The target is a type II toxin-antitoxin system RelE family toxin from Treponema.

Target sequence: MTVVFAEKAKKEFLKLDKPVQKQIQIFIVKLQNMEDPRVSGKALGGNLAGMWRYRVGDYRLVCEIENDKILINNLFFAKPL

Starting nanobody, numbered sequentially along the chain: QVQLVESGGGLVQAGGSLRLACIASGRTSILGAMAWFRQAPGKEREFVAAIRLSDGSTYYGESVKGRFTISRDNAKNTVYLQMNRLKPEDTAVYFCAALGLIILDVRDPELYIFWGQGTQVTVSS

All structures and binding effects described here are computed, not measured.

## Design 1: Ile103 to Pro

The starting nanobody is our first reference. Its Ile103, in the CDR3 loop, rests against the target's Phe5, Lys10 and Phe13, and here it becomes proline. The design ranks far worse, with no reliable binding pose. Proline restricts the backbone and has less reach, so it may both distort the loop and leave the two aromatic rings poorly covered.

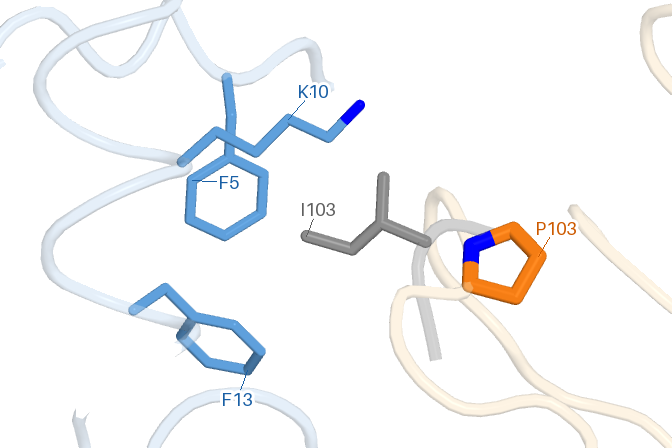
Ile103 to Pro, with the old side chain in gray, the new one in orange, and target residues Phe5, Lys10 and Phe13 in blue. Dashes in these pictures mark polar contacts in a single prediction; the text counts only contacts that most of the models share.

## Design 2: Asp108 to Asn

Asp108 in CDR3 lies against the target's Lys18 and forms a salt bridge with it. Asparagine keeps roughly the same shape without the charge. The calculation strongly disfavors this mutation and cannot place the nanobody with confidence. Losing the salt bridge may contribute, but one substitution cannot separate a need for charge from a poor fit of the amide.

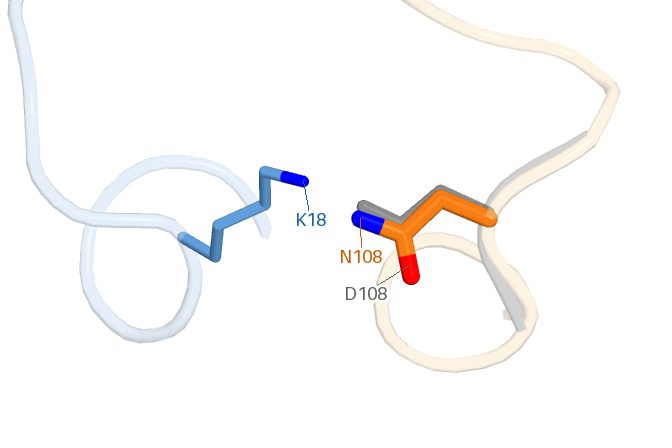
Asp108 to Asn beside target Lys18, overlaid on the reference pose.

## Design 3: Ile113 to Tyr

Tyrosine replaces CDR3's Ile113, which sits against Lys22, Gln25 and Ile26 on a helical part of the target. This design scores far below the reference, and its pose is uncertain. A long aromatic side chain probably fits badly where a compact aliphatic one sat.

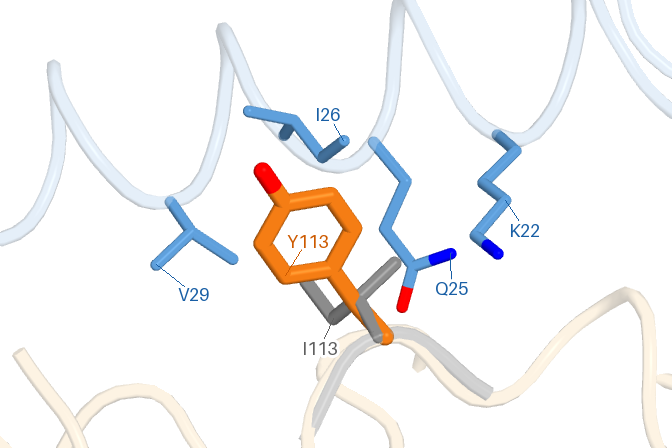
Ile113 to Tyr on the reference pose, with target Lys22, Gln25, Ile26 and Val29.

## Design 4: Leu99 to Ser

Leu99 in CDR3 only grazes the target's Gln25. Changing it to small, polar serine is predicted to destabilize the complex severely, and no convincing pose emerges. So faint a contact does not explain the loss. Perhaps the leucine supports the loop's own shape.

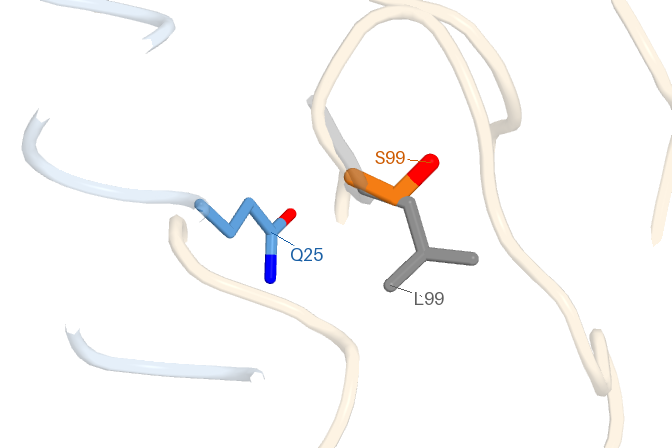
Leu99 to Ser near target Gln25, overlaid on the reference pose.

## Design 5: Leu99 to Lys

The same leucine, at the edge of the target's Gln25, now becomes lysine, a long chain with a charged tip. The design ranks far worse and has no dependable pose. With both a short and a long polar replacement disfavored, leucine's hydrophobic bulk seems to matter here.

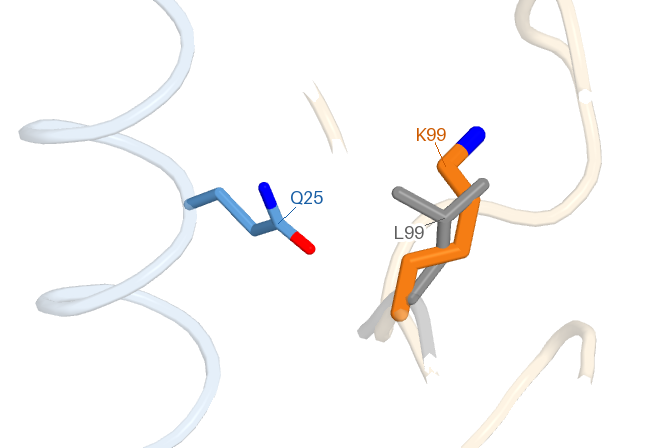
Leu99 to Lys on the reference pose, with target Gln25.

## Design 6: Leu104 to Thr

Leu104 in CDR3 nestles among the target's Phe13, Gln21 and Gln25. A mutation to threonine is expected to reduce affinity sharply, and the model finds no clear binding arrangement. Being shorter and more polar, threonine likely cannot fill the space beside the phenylalanine ring.

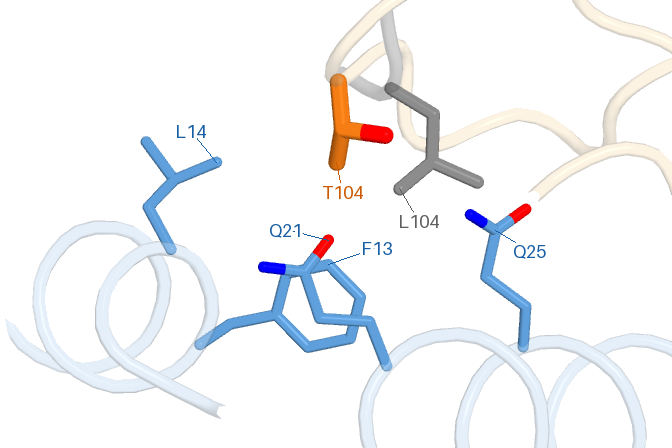
Leu104 to Thr among target Phe13, Leu14, Gln21 and Gln25.

## Design 7: Leu111 to Glu

Glutamate replaces CDR3's Leu111, which leans on the target's Lys18 and shares a backbone hydrogen bond with its Gln25. The result scores far below the reference, without a trustworthy pose. An acid near a lysine sounds attractive, but most of a lysine side chain is hydrocarbon, and leucine may be the better partner for that stretch.

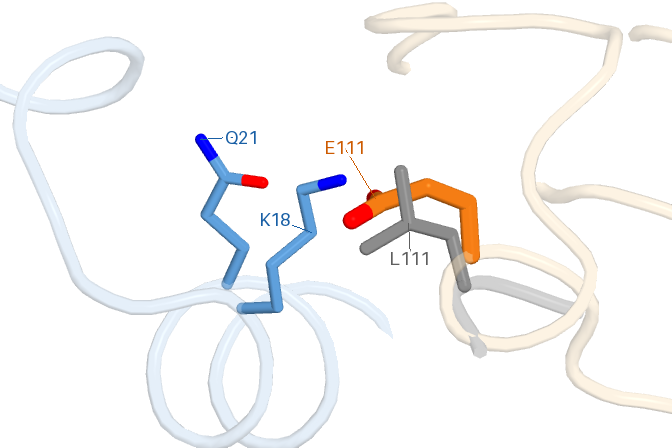
Leu111 to Glu overlaid on the reference pose, near target Lys18 and Gln21.

## Design 8: Ile103 to Val

Ile103, the binder's contact with target Phe5, Lys10 and Phe13, becomes valine, just one carbon smaller. The calculation heavily disfavors the change and leaves the pose unresolved. Together with the proline result, this suggests that the aromatic patch needs isoleucine's full reach.

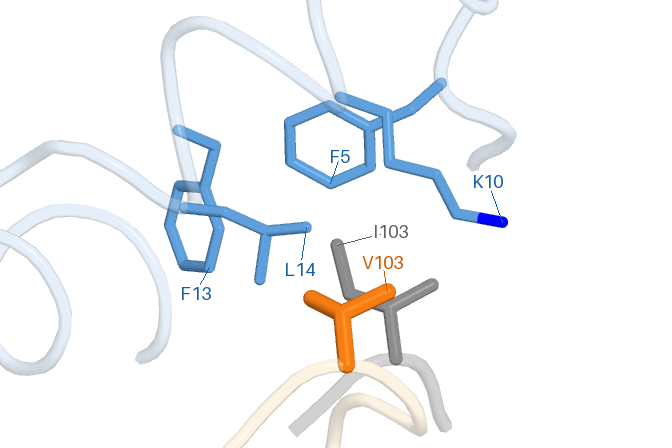
Ile103 to Val with target Phe5, Lys10, Phe13 and Leu14.

## Design 9: Phe114 to Thr

Phe114, at the end of CDR3, brushes the target's Val29. With threonine in its place, the design ranks about level with the reference, and the mutation is not kept. Thr114 makes no lasting target contact, while the binder's Glu110 gains packing and a salt bridge with target Lys18. The ring appears dispensable, though the new pairing could be offsetting a small loss.

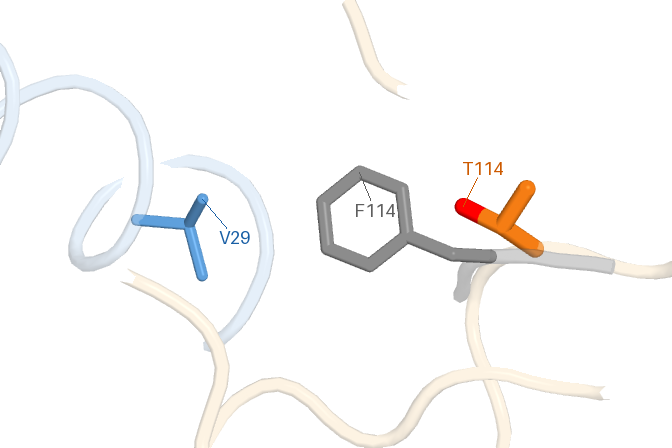
Phe114 to Thr beside target Val29.

## Design 10: Gly32 to Lys

Gly32 in CDR1 has no consistent contact with the target, and here it becomes lysine. This design scores above the reference and takes its place, so Lys32 is carried forward. The lysine makes no steady target contact either, and the binder's Ile30 loses its contact with target Gln32. The contacts do not explain the gain, although replacing a flexible glycine might steady the loop.

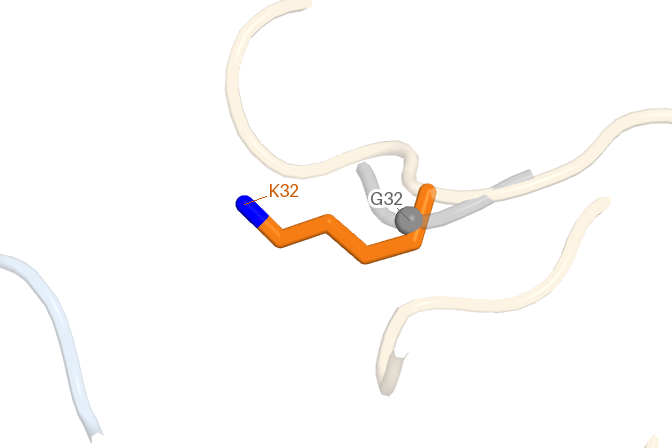
Gly32 to Lys, with no target residue close enough to draw.

## Design 11: Ile113 to Glu

Ile113, against the target's Lys22, Gln25 and Ile26, is now changed to glutamate. The mutation is predicted to destabilize the complex greatly, and no reliable pose remains. Any attraction to Lys22 is probably outweighed by the cost of putting a charge against hydrophobic Ile26.

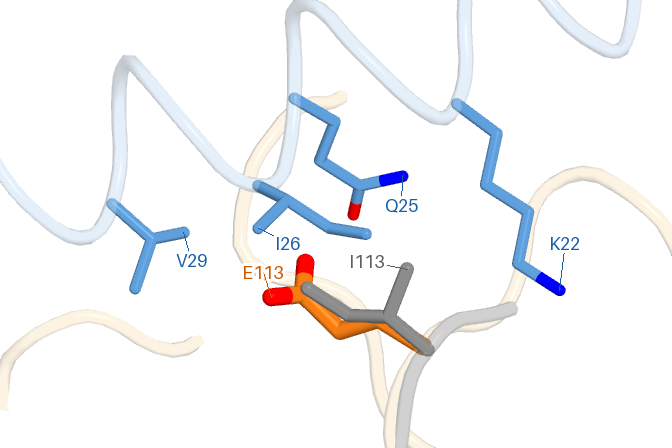
Ile113 to Glu on the reference pose, with target Lys22, Gln25, Ile26 and Val29.

## Design 12: Tyr112 to Lys

Tyr112 in CDR3 makes only glancing contact with the target's Lys22. Swapping it for lysine gives a design that ranks far worse and cannot be placed confidently. Repulsion from the target's lysines could play a part, as could the loss of a ring that helps organize the loop.

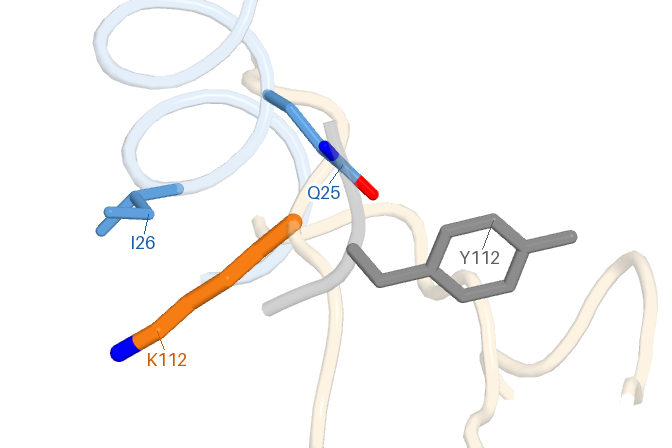
Tyr112 to Lys overlaid on the reference pose, near target Gln25 and Ile26.

## Design 13: Asp108 to Ser

Serine replaces Asp108, the binder's salt bridge partner for target Lys18. This mutation is expected to enhance affinity, and it joins Lys32 in the new reference.

Ser108 still lies against Lys18 and now hydrogen bonds to it, while the binder's Glu110 adds packing and a salt bridge to the same lysine. Elsewhere, binder Arg27 gains a hydrogen bond to target Asn33, and binder Ile103 loses touch with target Lys10. A charge at position 108 is evidently optional, perhaps because a small hydroxyl side chain leaves room for Glu110 to take over. Asparagine was tried without Lys32, however, so the two substitutions are not a clean comparison.

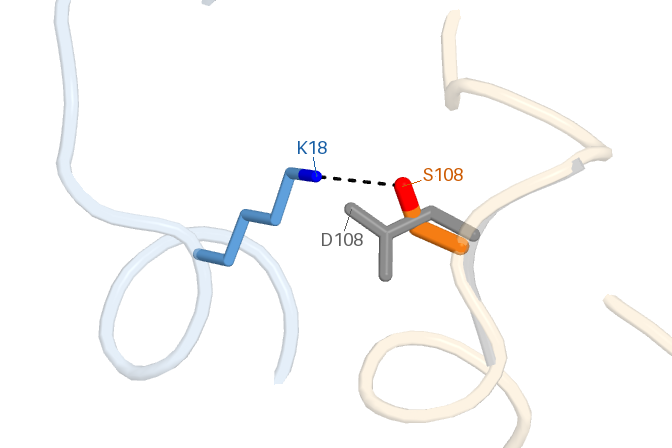
Asp108 to Ser beside target Lys18.

## Design 14: Tyr112 to Ile

Tyr112, which skims the target's Lys22, becomes isoleucine, an uncharged hydrophobic residue. The design scores far below the reference, with no credible pose. Charge repulsion cannot account for both results at this position. More likely the tyrosine has a structural role that its target contacts do not reveal.

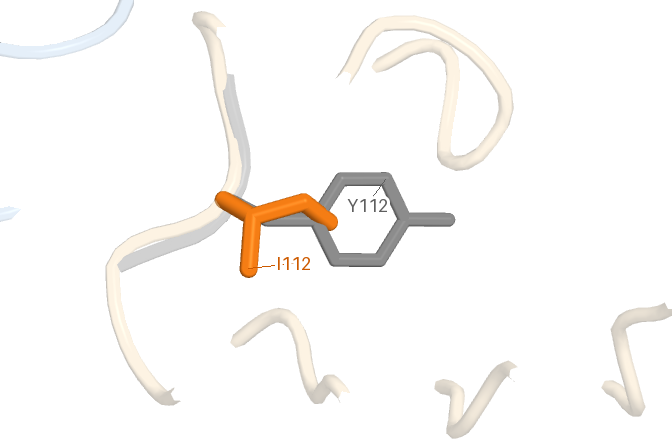
Tyr112 to Ile, with no target residue near enough to show.

## Design 15: Ile113 to Tyr

Tyrosine again replaces Ile113 against target Lys22, Gln25 and Ile26, this time in a binder carrying Lys32 and Ser108. Once more the calculation strongly disfavors it and settles on no clear pose. The same result in two backgrounds points to a local problem of size or shape.

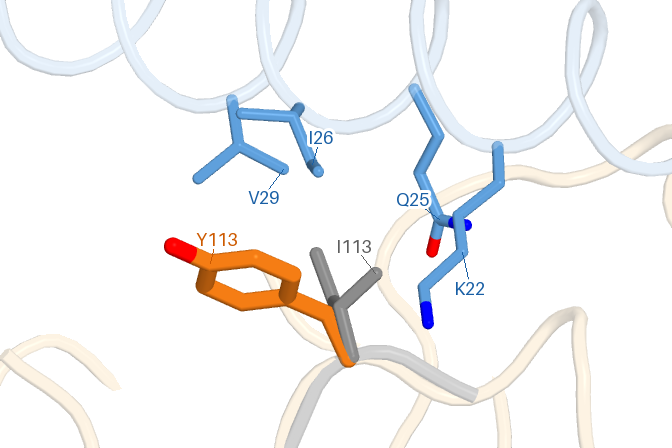
Ile113 to Tyr overlaid on the reference pose, with target Lys22, Gln25, Ile26 and Val29.

## Design 16: Ile102 to Gly

Ile102 lies between Leu101 and Ile103 in CDR3 but, unlike them, has no steady contact with the target. Glycine removes its side chain entirely. The design ranks better and becomes the reference.

Gly102 has no regular target contact of its own. However, binder Ile103 regains its contact with target Lys10, and binder Glu110 adds a backbone hydrogen bond with target Lys22. Glycine allows backbone angles that isoleucine resists, which may let the loop settle more closely.

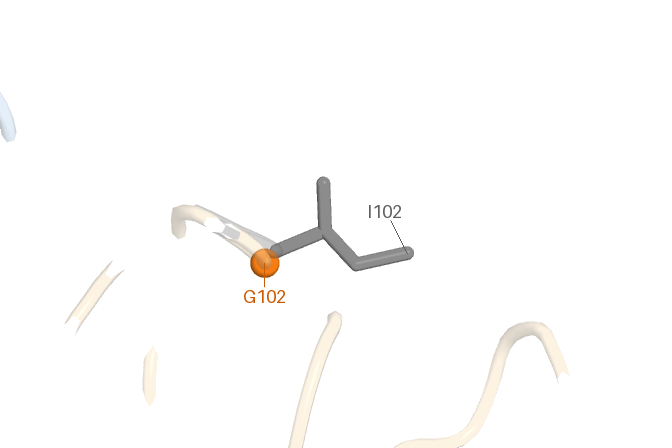
Ile102 to Gly, with no target residue within drawing range.

## What the predictions favor

The best design combines Gly32 to Lys, Ile102 to Gly and Asp108 to Ser. It ranks far better than the starting nanobody, and its interface is predicted with confidence.

Its sequence: QVQLVESGGGLVQAGGSLRLACIASGRTSILKAMAWFRQAPGKEREFVAAIRLSDGSTYYGESVKGRFTISRDNAKNTVYLQMNRLKPEDTAVYFCAALGLGILDVRSPELYIFWGQGTQVTVSS

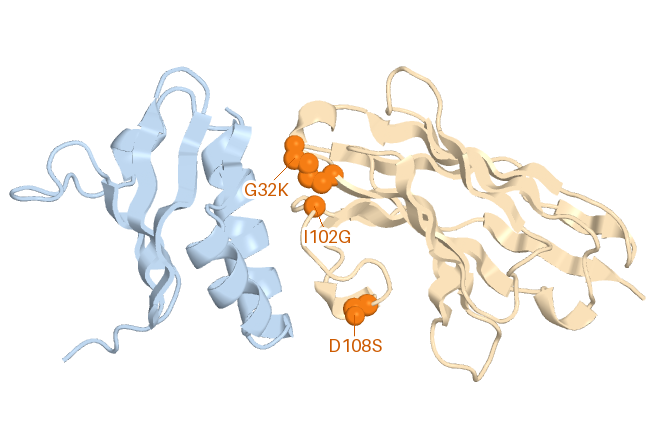
The whole final complex, with the target in pale blue, the binder in pale orange, and side chains that differ from the start as orange spheres.

The predictions favor a binder whose CDR3 lays closely fitted aliphatic side chains on a mostly helical surface. Binder Leu101, Ile103 and Leu104 cover the patch around target Phe5 and Phe13, Leu111 rests on target Lys18, and Ile113 meets target Lys22, Gln25 and Ile26.

Polar contacts complete the modelled interface. Target Gln25 shares backbone hydrogen bonds with binder Gly100 and Leu111. Target Lys18 takes salt bridges from binder Asp105 and Glu110 and a hydrogen bond from position 108, where serine is favored. In CDR1, Arg27 and Ile30 reach target Asn33 and Val29, respectively. The roles of Arg27, Ile30, Gly100, Leu101, Asp105 and Glu110 rest on the modelled structure alone, since none was mutated.

Away from direct contact, the calculation prefers lysine at binder position 32 and glycine at 102, and it favors keeping Leu99 and Tyr112 despite their faint contacts. By these predictions, the changes to avoid are shortening Ile103, putting polar or charged residues at 99, 104 or 111, and placing a bulky ring or an acid at 113. Asparagine at 108 is also disfavored, at least in the starting background.